# Minibinder design review: integration host factor subunit alpha

The target is bacterial integration host factor subunit alpha.

Target sequence: MALTKQDLIDAHYGQAGLNKKECVSAVESTFEIIKDELEKGNSVNISGFGKWTVNSKRERKGRNPQTGDRITIEARKVVTFKPSLVLKKELNAK

Starting binder sequence: SELDALTDAVADRMRRLGALPDDIAPYIPAVRRAVAIFLRAFARGMPQVQREIAAVARRLARGEPVSPAELRRRLDNEDNILEYAYEIALAEQ

In silico complex, binder last:
Amino acid sequence: MALTKQDLIDAHYGQAGLNKKECVSAVESTFEIIKDELEKGNSVNISGFGKWTVNSKRERKGRNPQTGDRITIEARKVVTFKPSLVLKKELNAK
Amino acid sequence: SELDALTDAVADRMRRLGALPDDIAPYIPAVRRAVAIFLRAFARGMPQVQREIAAVARRLARGEPVSPAELRRRLDNEDNILEYAYEIALAEQ
Repeated sequence: MALTKQDLIDAHYGQAGLNKKECVSAVESTFEIIKDELEKGNSVNISGFGKWTVNSKRERKGRNPQTGDRITIEARKVVTFKPSLVLKKELNAK
Repeated sequence: SELDALTDAVADRMRRLGALPDDIAPYIPAVRRAVAIFLRAFARGMPQVQREIAAVARRLARGEPVSPAELRRRLDNEDNILEYAYEIALAEQ
């Protein structure tokens, strides 16, 4: 099952003590704050949950292994997320 | 703590957007719970998203058809977080 914005909103409803409109706003605000920091190139670390890290990837040359065509892999920023060890243990607890 | 700082930023943004009244203090405990729920749901779901994007990338590398419309529709139907996960999958080719 893919993670969607609606899945996050559904996870909040009835659990946080906010009405539906407030839950939508809280989910959207959390996304936007994290995205804004990542767009600046800043890492976001939340102890006990995880860390988003921004990495810059250089332009490089390669070949499509199926066709042999030369391709250019454009320079880009890549975001990774690593859950904290505490959270991984909690999510996998029996 | 970082969670408390994020909570304050989220509640302040909600206030600025009209979703909370100007006095946000009574709402902070509920907003903190909402932020924590977001983080847990995100952490639980993100590895699956990365696997799905990597699977599409492997299909493309094998020359199997994946229409641009199908890929775009997946990205449009999911949050901006998937754009970041898509970049991760491409970097591992």

All structures and effects described here are model predictions, and none has been tested experimentally.

## Round 1: M14H, L17S and I88H

Together, M14H, L17S and I88H are expected to hurt badly relative to the starting design, which remains the baseline. In binder helix 1, Met14 lies against target Glu22, Ser25 and Ala26, while Leu17 grazes target Ser29. Ile88 in helix 3 only brushes target Val79. The variant cannot be placed reliably. Losing methionine's packing is a plausible cause, but no mutation is tested alone.

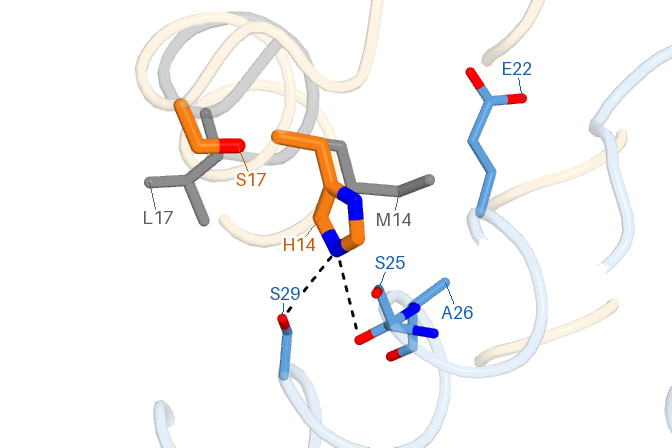
M14H and L17S near target Glu22, Ser25, Ala26 and Ser29, with old side chains gray, new ones orange and target residues blue. Only one of the repeated predictions is pictured each time, with dashes for its possible hydrogen bonds; the discussion ignores those that don't recur across predictions.

## Round 2: V10H, G45V and E78I

The predicted effect of V10H, G45V and E78I is strongly negative. Binder Val10, in helix 1, nestles among Ala26, Ser29, Thr30 and Ile33 on a target helix, whereas binder Gly45 and Glu78 make no consistent contact. No dependable binding arrangement emerges. Histidine may be too large or polar for valine's site, although the other mutations could contribute.

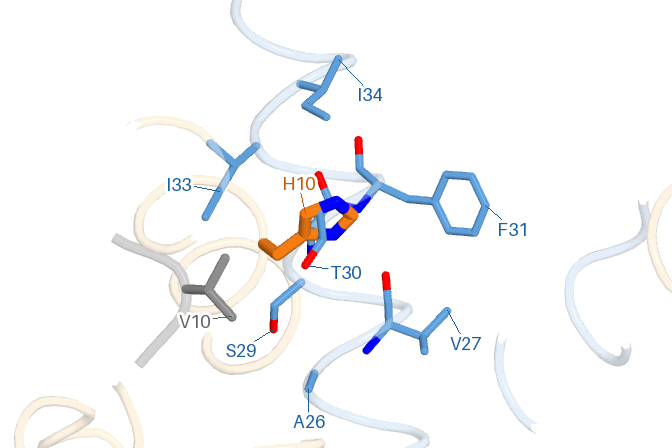
V10H laid onto the baseline pose, near target Ala26, Ser29, Thr30 and Ile33.

## Round 3: V10Y

V10Y alone is expected to hurt severely. Valine's fit against target Ala26, Ser29, Thr30 and Ile33 gives way to a complex too uncertain to interpret. Because this round isolates binder position 10, it suggests that the helices meet too closely there to admit an aromatic ring.

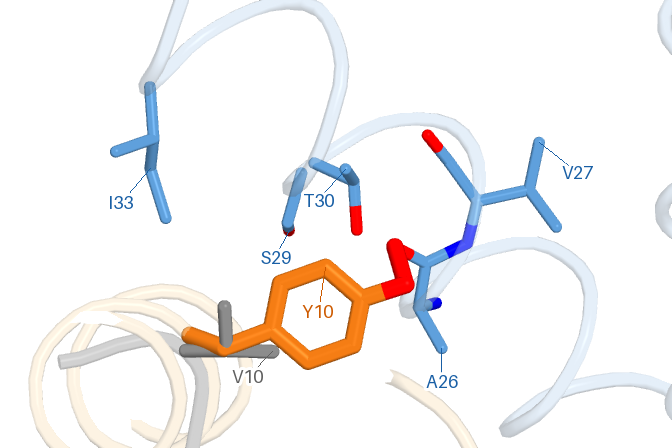
V10Y beside target Ala26, Val27, Ser29, Thr30 and Ile33.

## Round 4: A43I

A43I, in binder helix 2, has a negative predicted effect. Alanine rests against target Phe81 and Leu87; isoleucine keeps Leu87 but trades Phe81 for Phe49 as the binder shifts. Binder Arg40 and Arg44 lose their packing against target Phe49 and Leu91, respectively. The branched side chain probably needs more room than this spot offers.

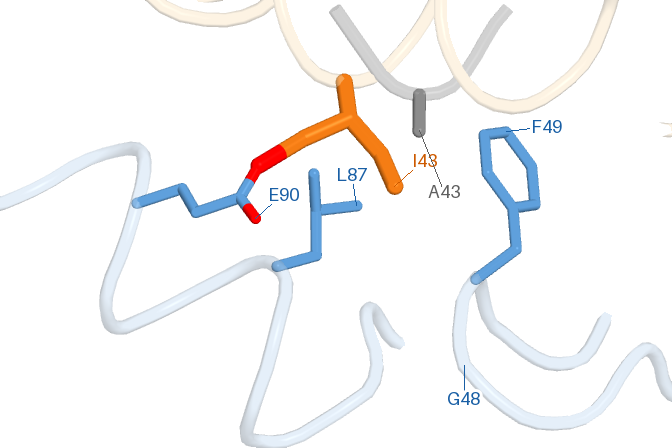
A43I near target Phe49, Leu87 and Glu90, with the old binder laid onto the new pose.

## Round 5: E2T

Near the start of helix 1, E2T is expected to hurt. Binder Glu2 lies along target Asn45 and Ile46 and hydrogen-bonds to Ser47. Threonine retains only Ile46, and binder Arg40 comes away from target Phe49. Threonine's shorter reach or its weaker preference for helices could account for the result.

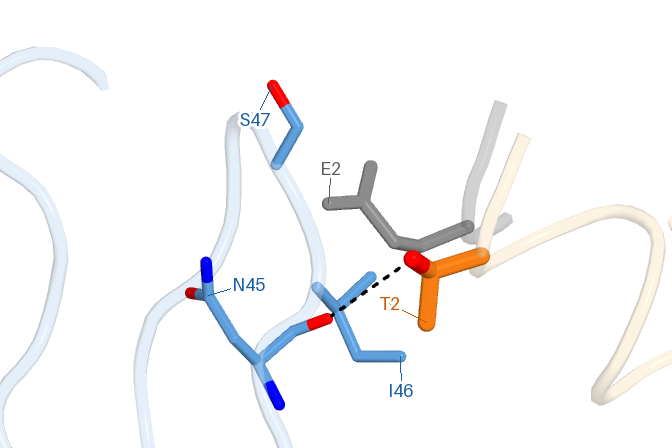
E2T beside target Asn45, Ile46 and Ser47.

## Round 6: V10W and G45F

For V10W with G45F, the predicted effect is strongly negative. Tryptophan replaces the compact valine facing target Ala26, Ser29, Thr30 and Ile33, and phenylalanine replaces a glycine without a regular target partner. The binder no longer docks convincingly. Crowding at position 10 would fit the histidine and tyrosine results too, though G45F may add its own cost.

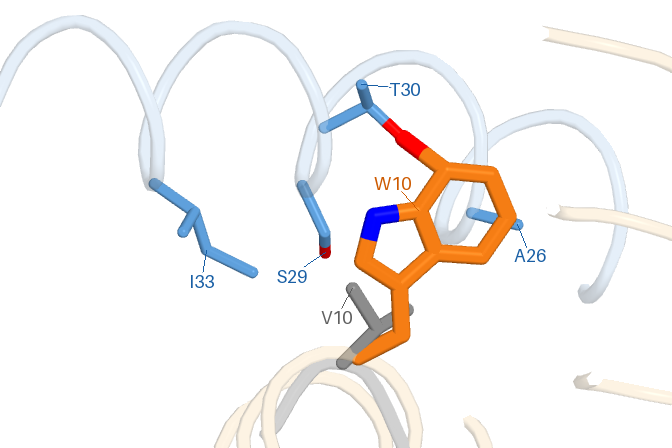
V10W among target Ala26, Ser29, Thr30 and Ile33.

## Round 7: R13Y and M14Q

R13Y and M14Q, both in helix 1, are expected to hurt substantially. Binder Arg13 hydrogen-bonds to target Ser29 and stretches across Glu32 and Ile33; tyrosine merely rests on Ser29. Binder Gln14 adds hydrogen bonds to target Ser25 and the Glu22 backbone but gives up methionine's packing against Glu22. The binder shifts, separating its Arg44 from target Leu91. The new bonds apparently do not repay these losses, though neither mutation can be blamed individually.

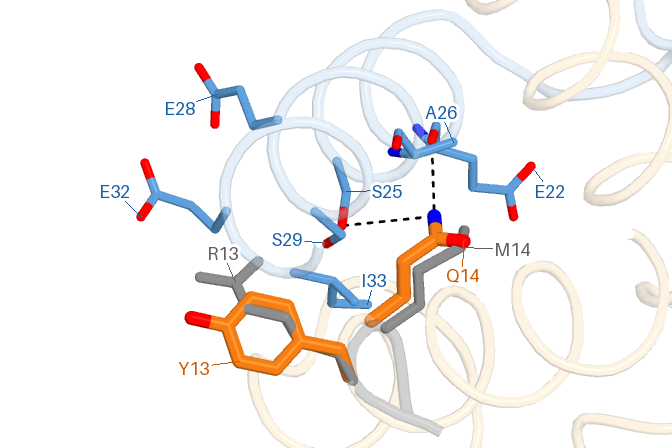
R13Y and M14Q along target Glu22, Ser25, Ala26, Ser29, Glu32 and Ile33.

## Round 8: A19N and I37H

The predicted effect of A19N with I37H is neutral, so the baseline stands. In a binder loop, Asn19 turns alanine's glancing contact with target Ser25 into a hydrogen bond. In helix 2, His37 keeps target His12 but loses isoleucine's contacts with Gln15 and Ala16. The changes may cancel, or both may matter little.

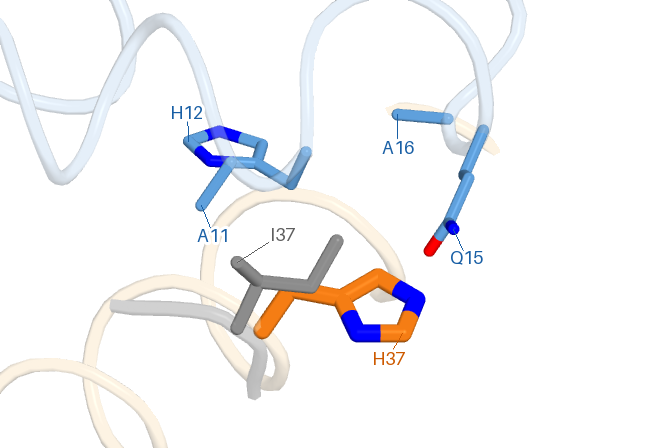
I37H near target Ala11, His12, Gln15 and Ala16.

## Round 9: R44V and Y84L

R44V and Y84L are expected to make little difference and are not retained. Valine at binder position 44 touches target Leu91 as arginine does, suggesting that this contact needs only a nonpolar surface. Binder position 84, in helix 3, has no lasting target contact with either side chain.

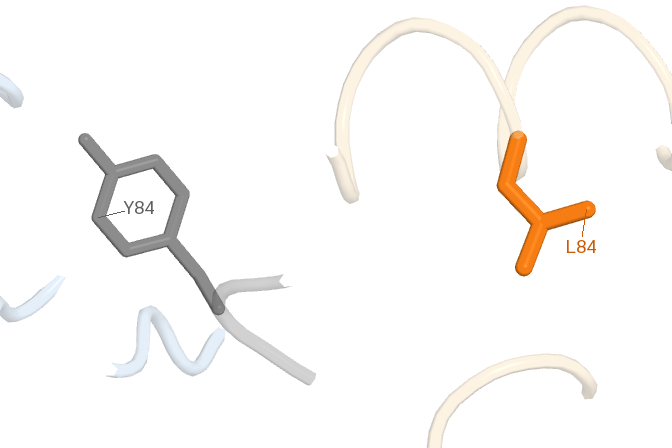
Y84L with the old binder laid onto the new pose and no target residue close enough to draw.

## Round 10: A57D

A57D is expected to help, and it enters the baseline. Alanine at this helix 2 position has no stable partner, whereas aspartate forms a salt bridge with Arg60 on a target strand. The binder also repositions, bringing its Leu82 against target Phe31. A negative charge likely suits this basic stretch of the target, and the added packing may contribute.

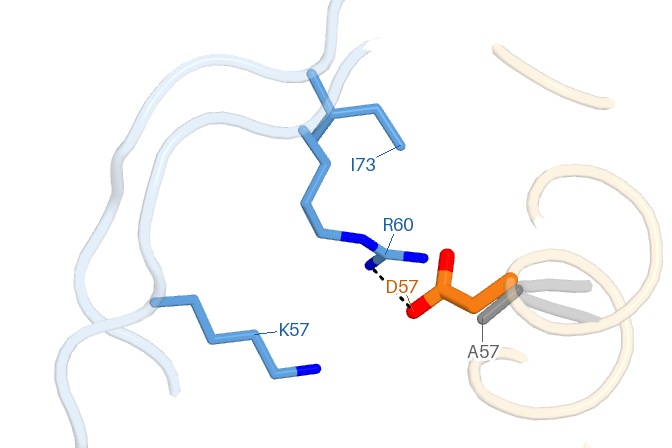
A57D near target Lys57, Arg60 and Ile73, with the old binder laid onto the new pose.

## Round 11: A19Q

With A19Q, the predicted effect is negligible and the baseline is unchanged. Binder Ala19 only skims target Glu22 and Ser25, while glutamine hydrogen-bonds to Ser25. Elsewhere, binder Tyr86 gains target Ile9, and binder Ile37 loses target His12. As in round 8, a hydrogen bond from this loop brings no evident benefit, perhaps because water competes for it.

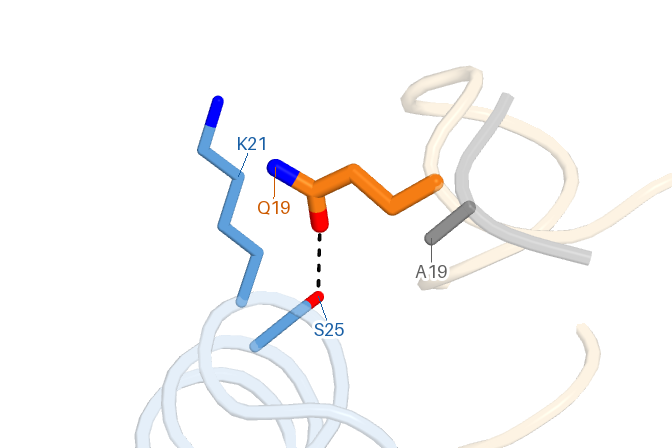
A19Q beside target Lys21 and Ser25.

## Round 12: D57E and P65G

D57E with P65G is expected neither to help nor to hurt, and neither is kept. Binder Glu57 forms salt bridges with target Lys57 and Arg60, where aspartate pairs with Arg60 and also packs against it. Binder Gly65, in a loop, comes into faint contact with target Arg63 and Pro65. Either acidic side chain seems adequate at binder position 57.

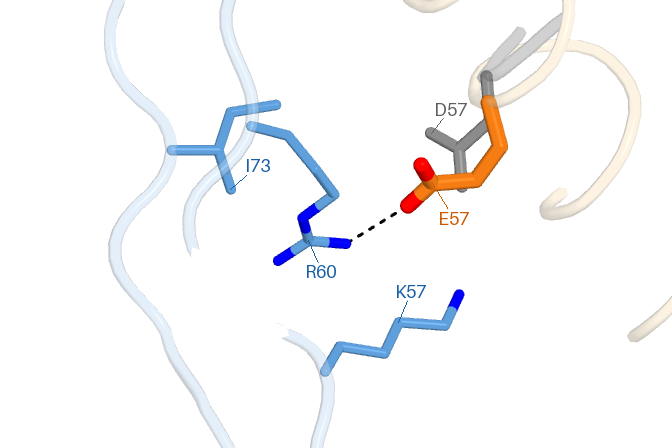
D57E near target Lys57, Arg60 and Ile73.

## Round 13: L82F

L82F, in helix 3, has a neutral predicted effect, so leucine stays. Binder Leu82 contacts target Phe31 and Lys35, and the ring extends that reach to Ile34, Leu38 and Trp52. Binder Gln50 gains target Phe81, but binder Phe42 loses target Trp52. The larger residue may simply redistribute packing within the same hydrophobic patch.

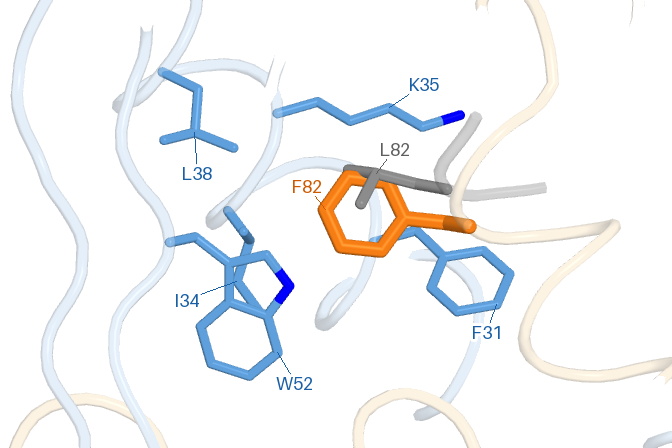
L82F among target Phe31, Ile34, Lys35, Leu38 and Trp52.

## Round 14: A34V, F38S and R74Y

The predicted effect of A34V, F38S and R74Y is positive, and all three carry forward. In helix 2, Val34 settles against target Ala26, which alanine only grazes, and Ser38 touches target Phe31 in place of phenylalanine's contact with Val27. In helix 3, Arg74 sits near the like charges of target Arg60 and Arg76; tyrosine instead hydrogen-bonds to target Lys57 and Arg60.

Other contacts rearrange: binder Phe42 gains target Phe49, for example, while binder Asp57 loses its bridge to target Arg60. Reduced repulsion and a snugger helix 2 are both plausible explanations, and this round cannot separate them.

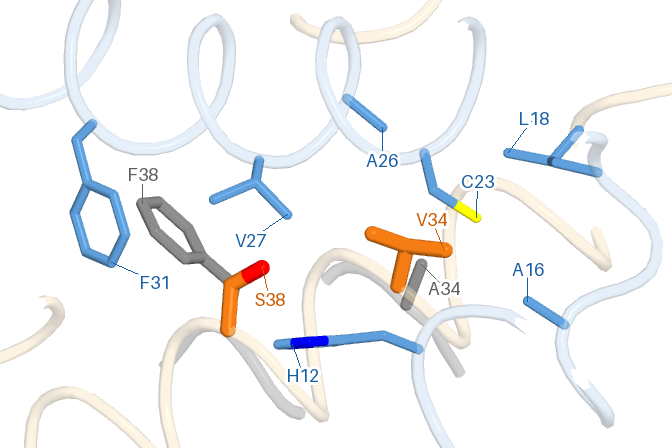
F38S and A34V near target Leu18, Ala26, Val27 and Phe31.

## Round 15: I37R and P47I

I37R and P47I are expected to help, and both join the baseline. Binder Ile37 touches target Ala11 and His12, whereas arginine finds no steady partner. Binder Ile47 reaches target Phe81 and Pro83, which proline does not engage. Among other changes, binder Glu2 gains a hydrogen bond to target Asn45, and binder Ser38 leaves target Phe31. Replacing proline may both stabilize helix 2 and add hydrophobic packing, but the benefit is shown only for the pair.

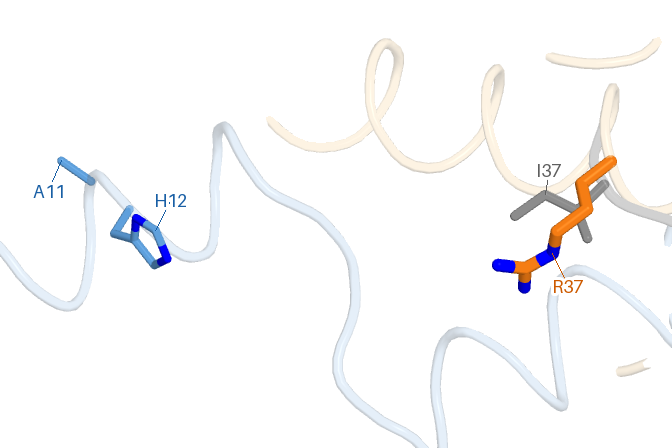
I37R beside target Ala11 and His12.

## Round 16: R33M and D57S

Combining R33M with D57S gives a negative predicted effect. Binder Arg33 hydrogen-bonds to the backbone of target Ala16; methionine's side chain cannot, and leans on target Gln15 instead. Serine removes the salt bridge that binder Asp57 now makes with target Lys57. The binder shifts, exchanging several packing contacts. Either lost polar interaction could explain the decline.

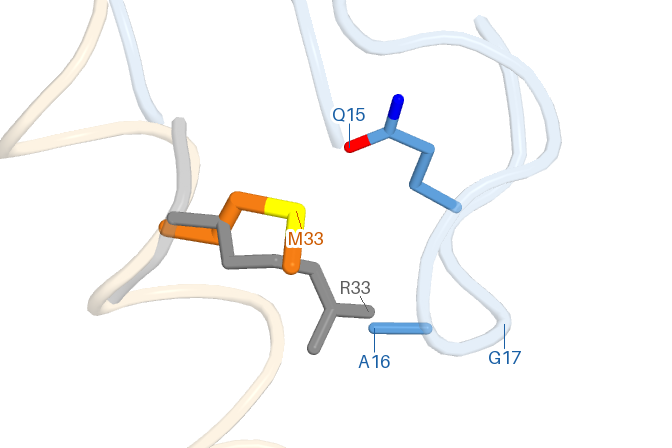
R33M near target Gln15, Ala16 and Gly17.

## Round 17: E2K

E2K is expected to have little effect and is not adopted. Lysine keeps target Ile46 but loses glutamate's packing and hydrogen bond with target Asn45. Threonine also keeps only Ile46 yet fares worse against its own baseline, so these contacts do not explain the difference. A long, helix-compatible side chain may matter more here than charge.

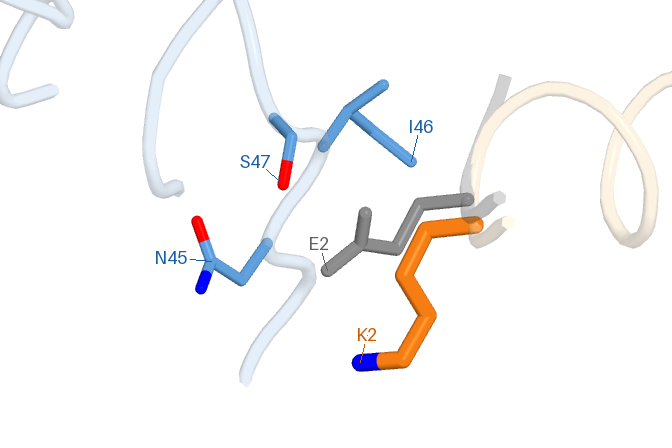
E2K beside target Asn45, Ile46 and Ser47.

## The resulting design

The best design is the round 15 variant, carrying A34V, I37R, F38S, P47I, A57D and R74Y. Their combined predicted effect is strongly positive relative to the start, and the interface is modelled with confidence.

Final binder sequence: SELDALTDAVADRMRRLGALPDDIAPYIPAVRRVVARSLRAFARGMIQVQREIAAVDRRLARGEPVSPAELRRYLDNEDNILEYAYEIALAEQ

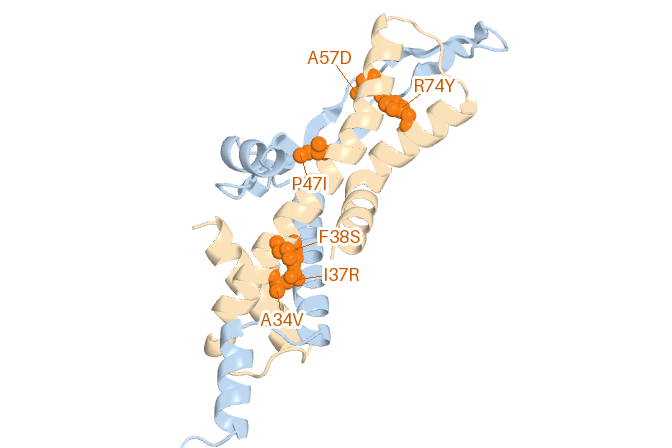
The whole final complex, with the target pale blue, the binder pale orange and side chains that differ from the start as orange spheres.

## What this target wants from a binder

In helix 1, the predictions favor compact Val10 against the target surface from Ala26 to Ile33, supported by the long side chains of binder Arg13 and Met14. Position 2 accepts glutamate or lysine.

In helix 2, they favor small Ala43, which joins binder Phe42, Met46 and Ile47 over a hydrophobic target patch including Trp52 and Phe81. Binder Val34, Arg37, Ser38 and Ile47 are supported only in combination with other mutations.

Facing target Lys57, Arg60 and Arg76, the predictions favor acids or neutral hydrogen-bonding groups: aspartate or glutamate at binder position 57 and, less certainly, tyrosine at 74. Binder Glu78 and Asp79 also form salt bridges there in the final model, while position 82 covers target Phe31 with either leucine or phenylalanine.

The predictions argue against rings at binder position 10, isoleucine at 43 and threonine at 2, and more tentatively against positive charge at 74, proline at 47, or removing the polar contacts at 33 and 57 together. Extra hydrogen bonds from position 19 offer no expected gain.